Engineer: The target is the bacterial PTS cellobiose transporter subunit IIA: MDIEQVCFELICHVGEARSSFIDAIQQAKKGDFEQAATLMNSGLESFNLGHQVHAKLIQAEMEGMRDHLSLILIHAEDQMMSAENFKLLSGEFIDLYQRLAVMTDSR

The starting nanobody is: QVQLQESGGGLVQAGGSLRLSCAASGRTEGIDWAGWFRQAPGKEREFVAAVNADGSKTYNADSVKGRFTISRDNAKNTVSLQMNSLKPEDTAVYYCAALYVDRDRGRIIAYWGQGTQVTVSS

A model of the two together, with the target as the first chain:
């Protein structure tokens, strides 16, 4: 397993997931809840791919295959955590905007 | 900001070849690792190939080893994927992705292209 390739894959996948979750919030803010749901689903798909790749890193570390830290590995972990936070927060913001839309009849 | 644009996709017969190109524009001096992913209908997006910043290291997915060659030309800010011995299973939308090192913020940011269709007929 090549750690640099795995970090590349992880950052690419979780970066896309994070962008999709952020975009979903923006669509919900505009009242486009259908597009927000589409972006949430796309973000979840990318997030799950990143999680699969991340599990390989954890497996390799537990088996002692890698002995050093690198800035790209640390950043890959940071991006994973950031994407996970936006996954949770985007769901909450979409719920909030849906409730606001019902209250104001601004649809 | 960095924009990535793929080109070179199309229809080709099995056994044929195509060359994909990914052109980067904008603040390209921070571009580091770059590569290609693909997504076939009904399947998850999968890794195809990657190349490091100076072109000295390359990686290929097992399914394309020996058939696909990734390369880059940093003077032209392009990353290319030479695809030989194409099979119907290679039919997919191919996406370019690149990592940007933002030294001002101390972050690595992933940019994606919009994809180019490759169709391999039997």

Analyst: All structures and binding effects here come from computation, not measurement.

Engineer: Take W33Y, V101I and I108V, numbered sequentially along the nanobody. W33 in CDR1 packs on target E4 and F8. In CDR3, V101 has no steady contact, while I108 packs on target I11 and H75, its backbone hydrogen-bonding to H75. True or false: the predictions favor this variant over the start.

Analyst: True, and it becomes the incumbent. Y33 keeps the packing, reaches target I72 and hydrogen-bonds to E4. V108 loses target I11 but adds a backbone bond to Q79; I101 makes no steady contact. The new hydrogen bonds may help, though no substitution is isolated.

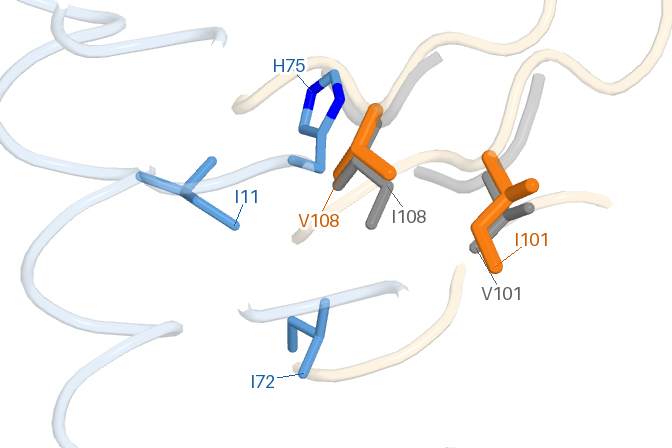
I108V and V101I near target I11, I72 and H75, with old side chains gray, new ones orange and target residues blue. In every panel, a dashed line is a polar contact in that particular model; the text goes by what most predictions agree on, which may be fewer bonds.

Engineer: Y59 in CDR2 packs on target D2, E4 and Q5 and hydrogen-bonds to E4; A110 in CDR3 packs on target I11 and C12. Is the Y59L, A110M variant predicted to bind better?

Analyst: No, far worse, with no reliable pose. Leucine lacks the ring and hydroxyl that probably suit this polar patch.

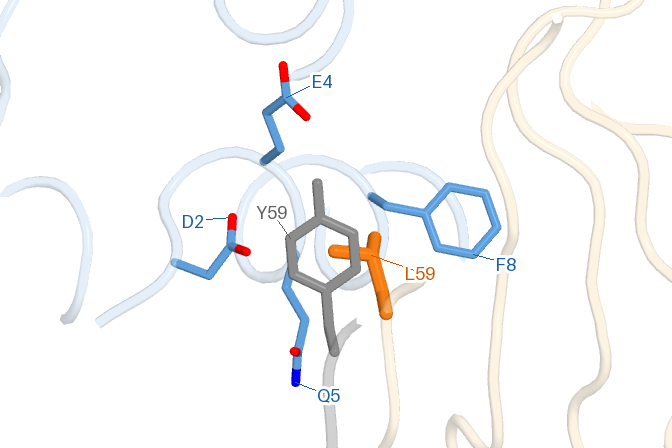
Y59L beside target D2, E4, Q5 and F8.

Engineer: Y33 sits against target E4, F8 and I72, A97 in CDR3 grazes target F8 and C12, and R107 lies near the like-charged target R18. Would Y33Q, A97R and R107Y change predicted binding?

Analyst: Yes, it is much weaker, and the placement is uncertain. Losing a ring and crowding arginine against target F8 are both plausible causes.

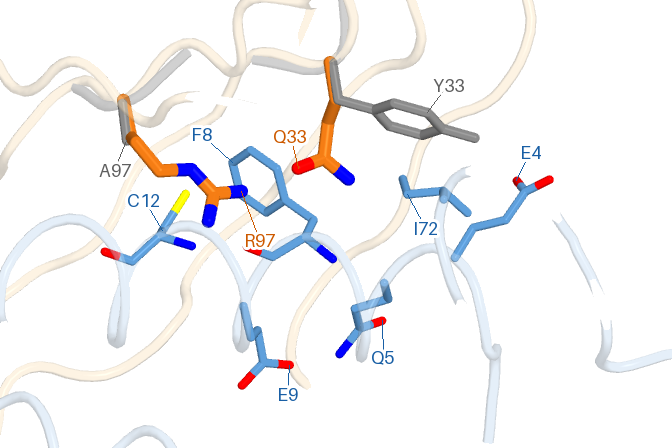
Y33Q and A97R overlaid on the earlier pose, with target E4, F8, C12 and I72.

Engineer: G35 in CDR1 just brushes target F8; V108 packs on target H75, with backbone bonds to H75 and Q79. Weaker or stronger in the model: G35F with V108N?

Analyst: Far weaker, without a dependable pose. Phenylalanine may not fit where glycine sits, and asparagine gives up nonpolar packing.

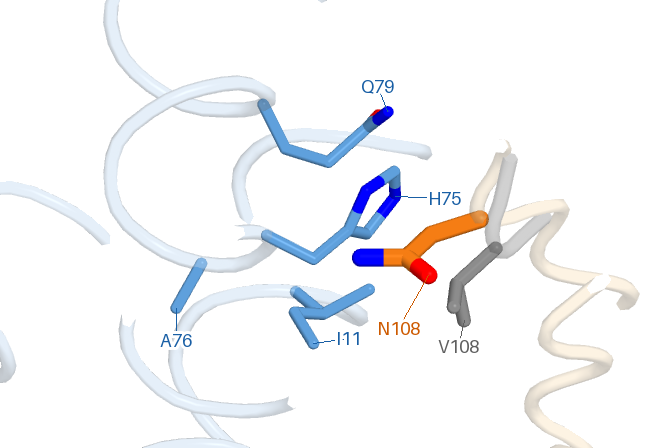
V108N overlaid on the earlier pose, with target I11, H75 and Q79.

Engineer: A34 lightly touches target F8, as A97 does F8 and C12. Would A34S and A97H improve the binder?

Analyst: Probably not; predicted binding is far worse, and no pose is convincing. Both add polarity near a hydrophobic patch, and histidine adds bulk.

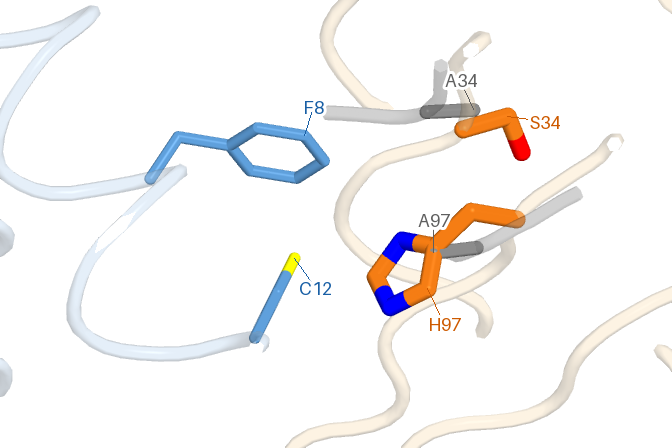
A97H and A34S beside target F8 and C12.

Engineer: Y59 bonds to target E4, R107 neighbors target R18, and A110 rests on target I11 and C12. True or false: Y59E, R107Y and A110Q should favor binding.

Analyst: False; they are predicted to disfavor it heavily, leaving the pose unresolved. Glutamate may be repelled by target D2 and E4.

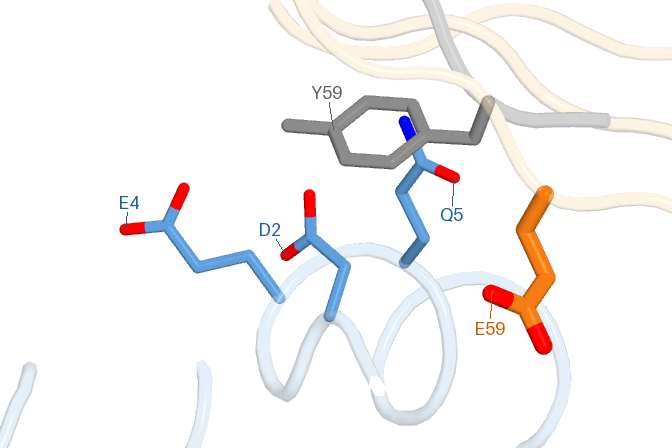
Y59E beside target D2, E4 and Q5.

Engineer: L99 in CDR3 packs on target F8 and I11, and A110 on I11 and C12. Is L99I with A110Q predicted to be better?

Analyst: No, comparable, so the incumbent stays. Both keep their contacts, and I99 adds target C12. V108 gains packing on target Q79 but loses its bond to H75, and W112 loses its bond to the target C12 backbone. Gains may offset losses, and A110Q alone seems unlikely to explain the previous result.

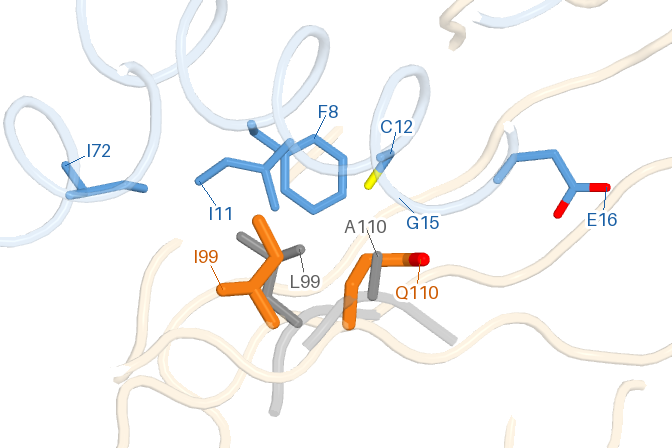
L99I and A110Q near target F8, I11 and C12.

Engineer: Would G35A and L99H alter predicted binding? G35 skims target F8, and L99 lies on F8 and I11.

Analyst: Yes, it weakens sharply, with no trustworthy pose. Polar histidine may suit that patch poorly, or even a methyl at 35 may crowd it.

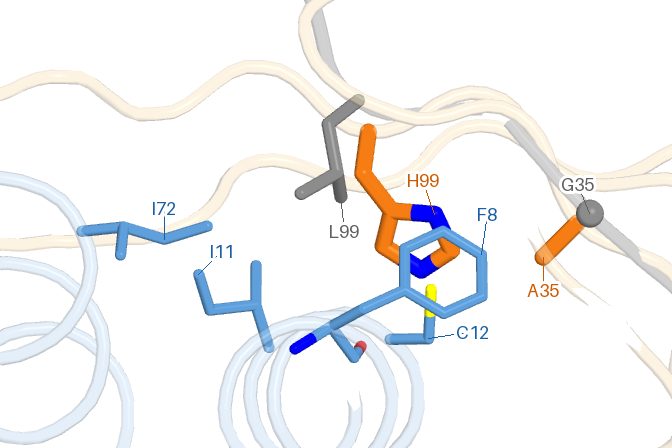
L99H and G35A overlaid on the earlier pose, with target F8, I11 and C12.

Engineer: In CDR3, R103 has no steady contact, and R107 is close to target R18. Is predicted binding weaker or stronger with R103E and R107D?

Analyst: Stronger, making this the incumbent. D107 hydrogen-bonds to target Q79, E103 has no steady partner, and V108 loses its backbone bond to target H75. Relieving repulsion from R18 is a likely contribution.

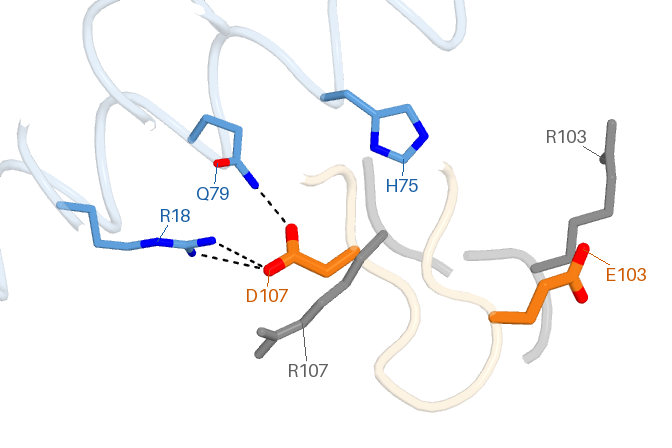
R107D and R103E near target R18, H75 and Q79.

Engineer: Neither D32 in CDR1 nor I109 in CDR3 steadily touches the target. Would D32E and I109N make a better binder?

Analyst: Probably, yes; it is predicted better and becomes the incumbent. E32 stays out of contact and N109 only grazes target R18, which explains little. However, I101 now packs on target H75, E103 hydrogen-bonds to it, and V108 trades its Q79 bond for packing. CDR3 may have settled differently.

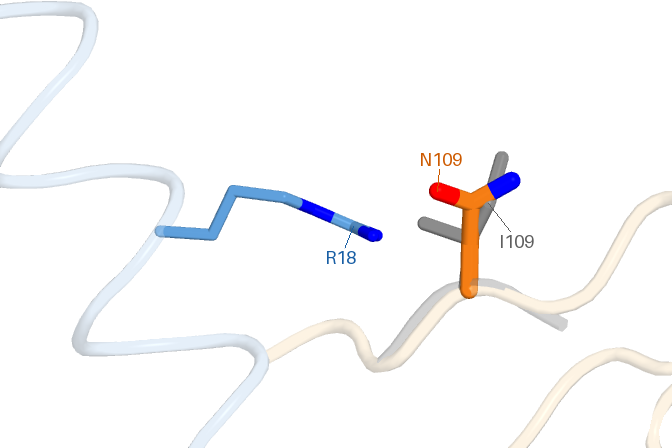
I109N beside target R18.

Engineer: Y33 and Y59 both hydrogen-bond to target E4, Y33 also covering F8 and I72, and Y59 covering D2 and Q5. True or false: the model favors Y33N with Y59F.

Analyst: False; predicted binding drops greatly. N33 still bonds to target E4 but packs only on F8, while F59 keeps its packing without the hydrogen bond. I101 and E103 also leave target H75. Ring and hydroxyl together may be what suits these sites.

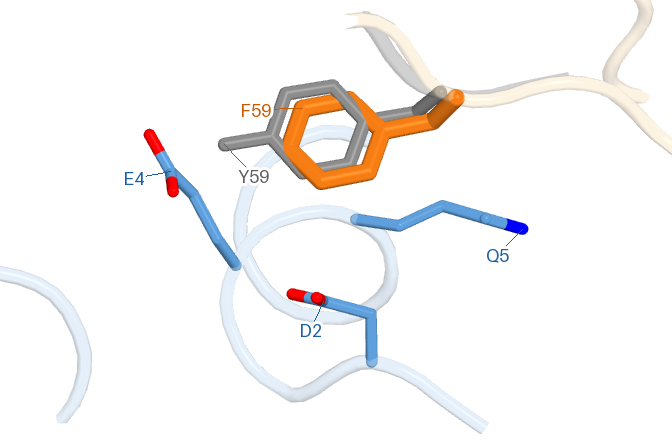
Y59F beside target D2, E4 and Q5.

Engineer: A34 and G35 sit at the edge of target F8. Is the A34D, G35S variant predicted to be better?

Analyst: No, far worse, and the model cannot place it confidently. Charge and polarity here may disturb the nanobody's fold or its fit around F8.

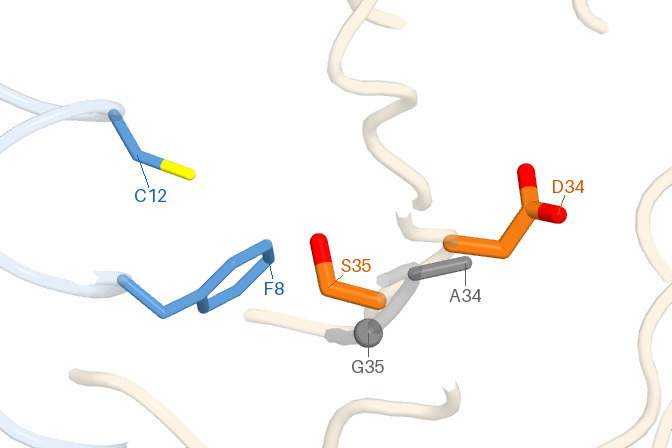
G35S and A34D near target F8 and C12.

Engineer: Y33 contacts target E4, F8 and I72, E103 bonds to target H75, and V108 packs on H75 and Q79. Would Y33E, E103D and V108L shift predicted binding?

Analyst: Yes, it is much weaker. E33 puts a negative charge near target E4, and the shorter D103 loses H75, as does I101. L108 packs on target I72 and H75 and makes a backbone bond to H75, apparently too little to compensate.

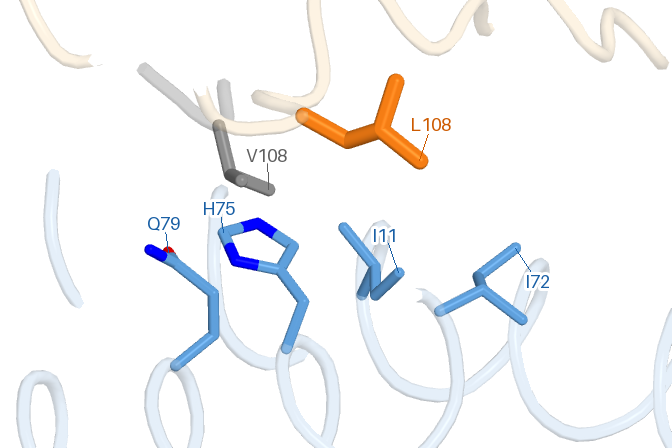
V108L among target I11, I72, H75 and Q79.

Engineer: A50 in CDR2 packs on target F8, Y59 lies on target D2, E4 and Q5, and N109 brushes target R18. Weaker or stronger, as modelled: A50R, Y59E and N109D?

Analyst: Weaker. R50 forms salt bridges with target D2 and E4, and D109 with R18. But E59 sits near the like-charged target D2, K57 loses its bridge to D2, and Y33 leaves target I72. The new pairs seemingly fail to repay those costs.

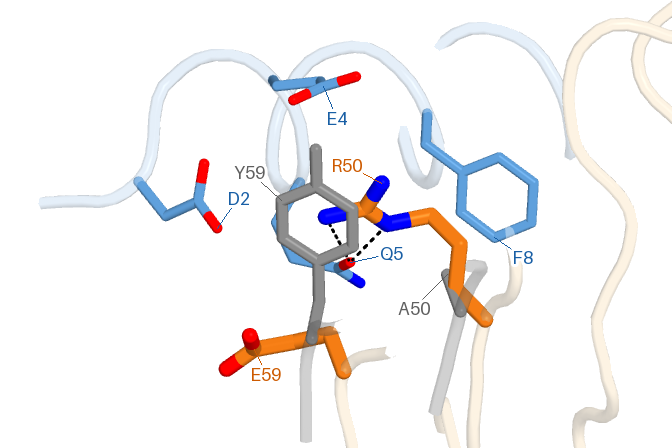
A50R and Y59E beside target D2, E4, Q5 and F8.

Engineer: Would Y33D and G35R improve the binder? Y33 engages target E4, F8 and I72, while G35 hardly meets F8.

Analyst: Probably not; the prediction is far worse, with no credible pose. Aspartate may repel target E4, and arginine probably lacks room.

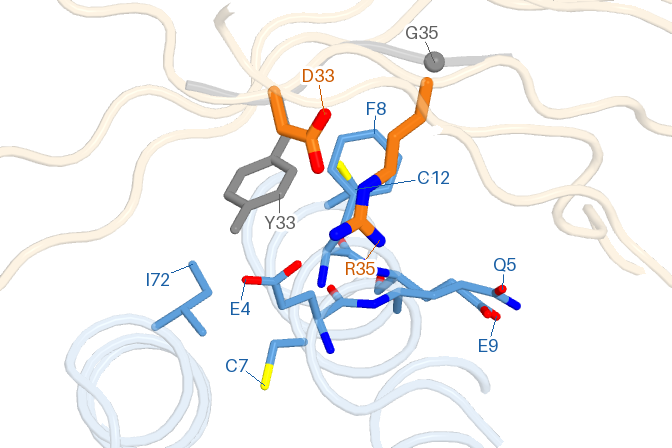
Y33D and G35R overlaid on the earlier pose, with target E4, F8 and I72.

Engineer: K57 in CDR2 forms salt bridges with target D2 and E4, L99 packs on target F8 and I11, and A110 on C12. True or false: K57A, L99F and A110L should favor binding.

Analyst: False; predicted binding is far weaker. A57 loses the bridges. F99 reaches target H75 and L110 reaches G15, but framework F37 loses target E9 and H13, and W112 its bond to C12. The added bulk may displace the framework.

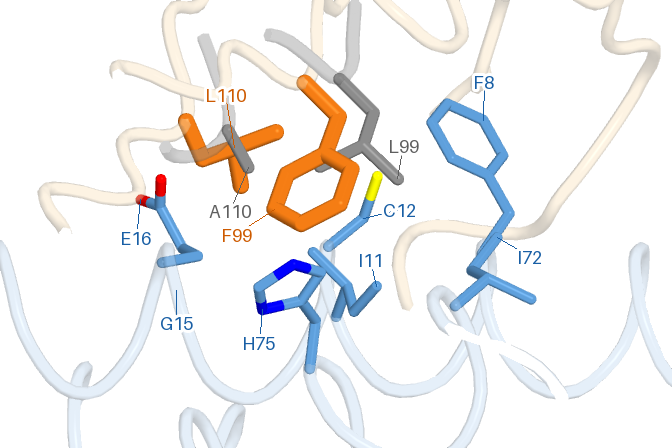
L99F and A110L near target F8, I11, C12, G15 and H75.

Engineer: Which design is best overall?

Analyst: The one carrying D32E, W33Y, V101I, R103E, R107D, I108V and I109N. It is predicted to bind far better than the start, with a confidently modelled interface: QVQLQESGGGLVQAGGSLRLSCAASGRTEGIEYAGWFRQAPGKEREFVAAVNADGSKTYNADSVKGRFTISRDNAKNTVSLQMNSLKPEDTAVYYCAALYIDEDRGDVNAYWGQGTQVTVSS

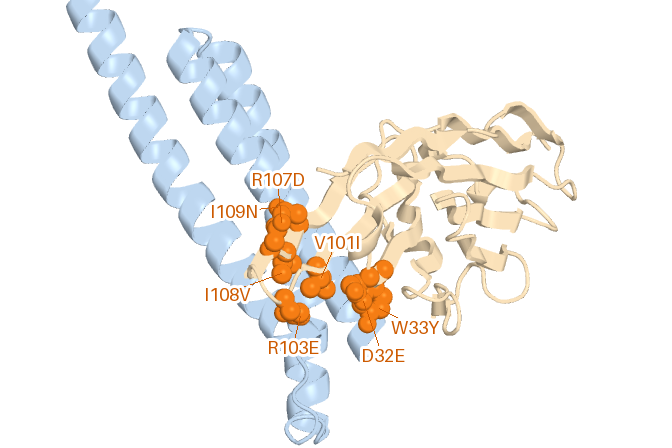
The final complex, target pale blue and binder pale orange, with side chains that differ from the start as orange spheres.

Engineer: What does this target want from a binder?

Analyst: The predictions favor hydrophobic cover for its helical F8, I11 and C12, supplied by binder F37, F47, A50, L99, A110 and W112. Around target D2 and E4, they favor tyrosines at binder 33 and 59 and a positive K57. Binder R45 pairs with target E16, and E44 packs on L49. Target H75 and Q79 suit nonpolar packing from binder I101 and V108, with E103 hydrogen-bonding to H75, while binder 107, near target R18, appears better acidic than basic.

The predictions argue against acids at binder 33 or 59, and against bulk or polarity replacing A34, G35 or A97. Substitutions always came in groups, so these preferences are inferences.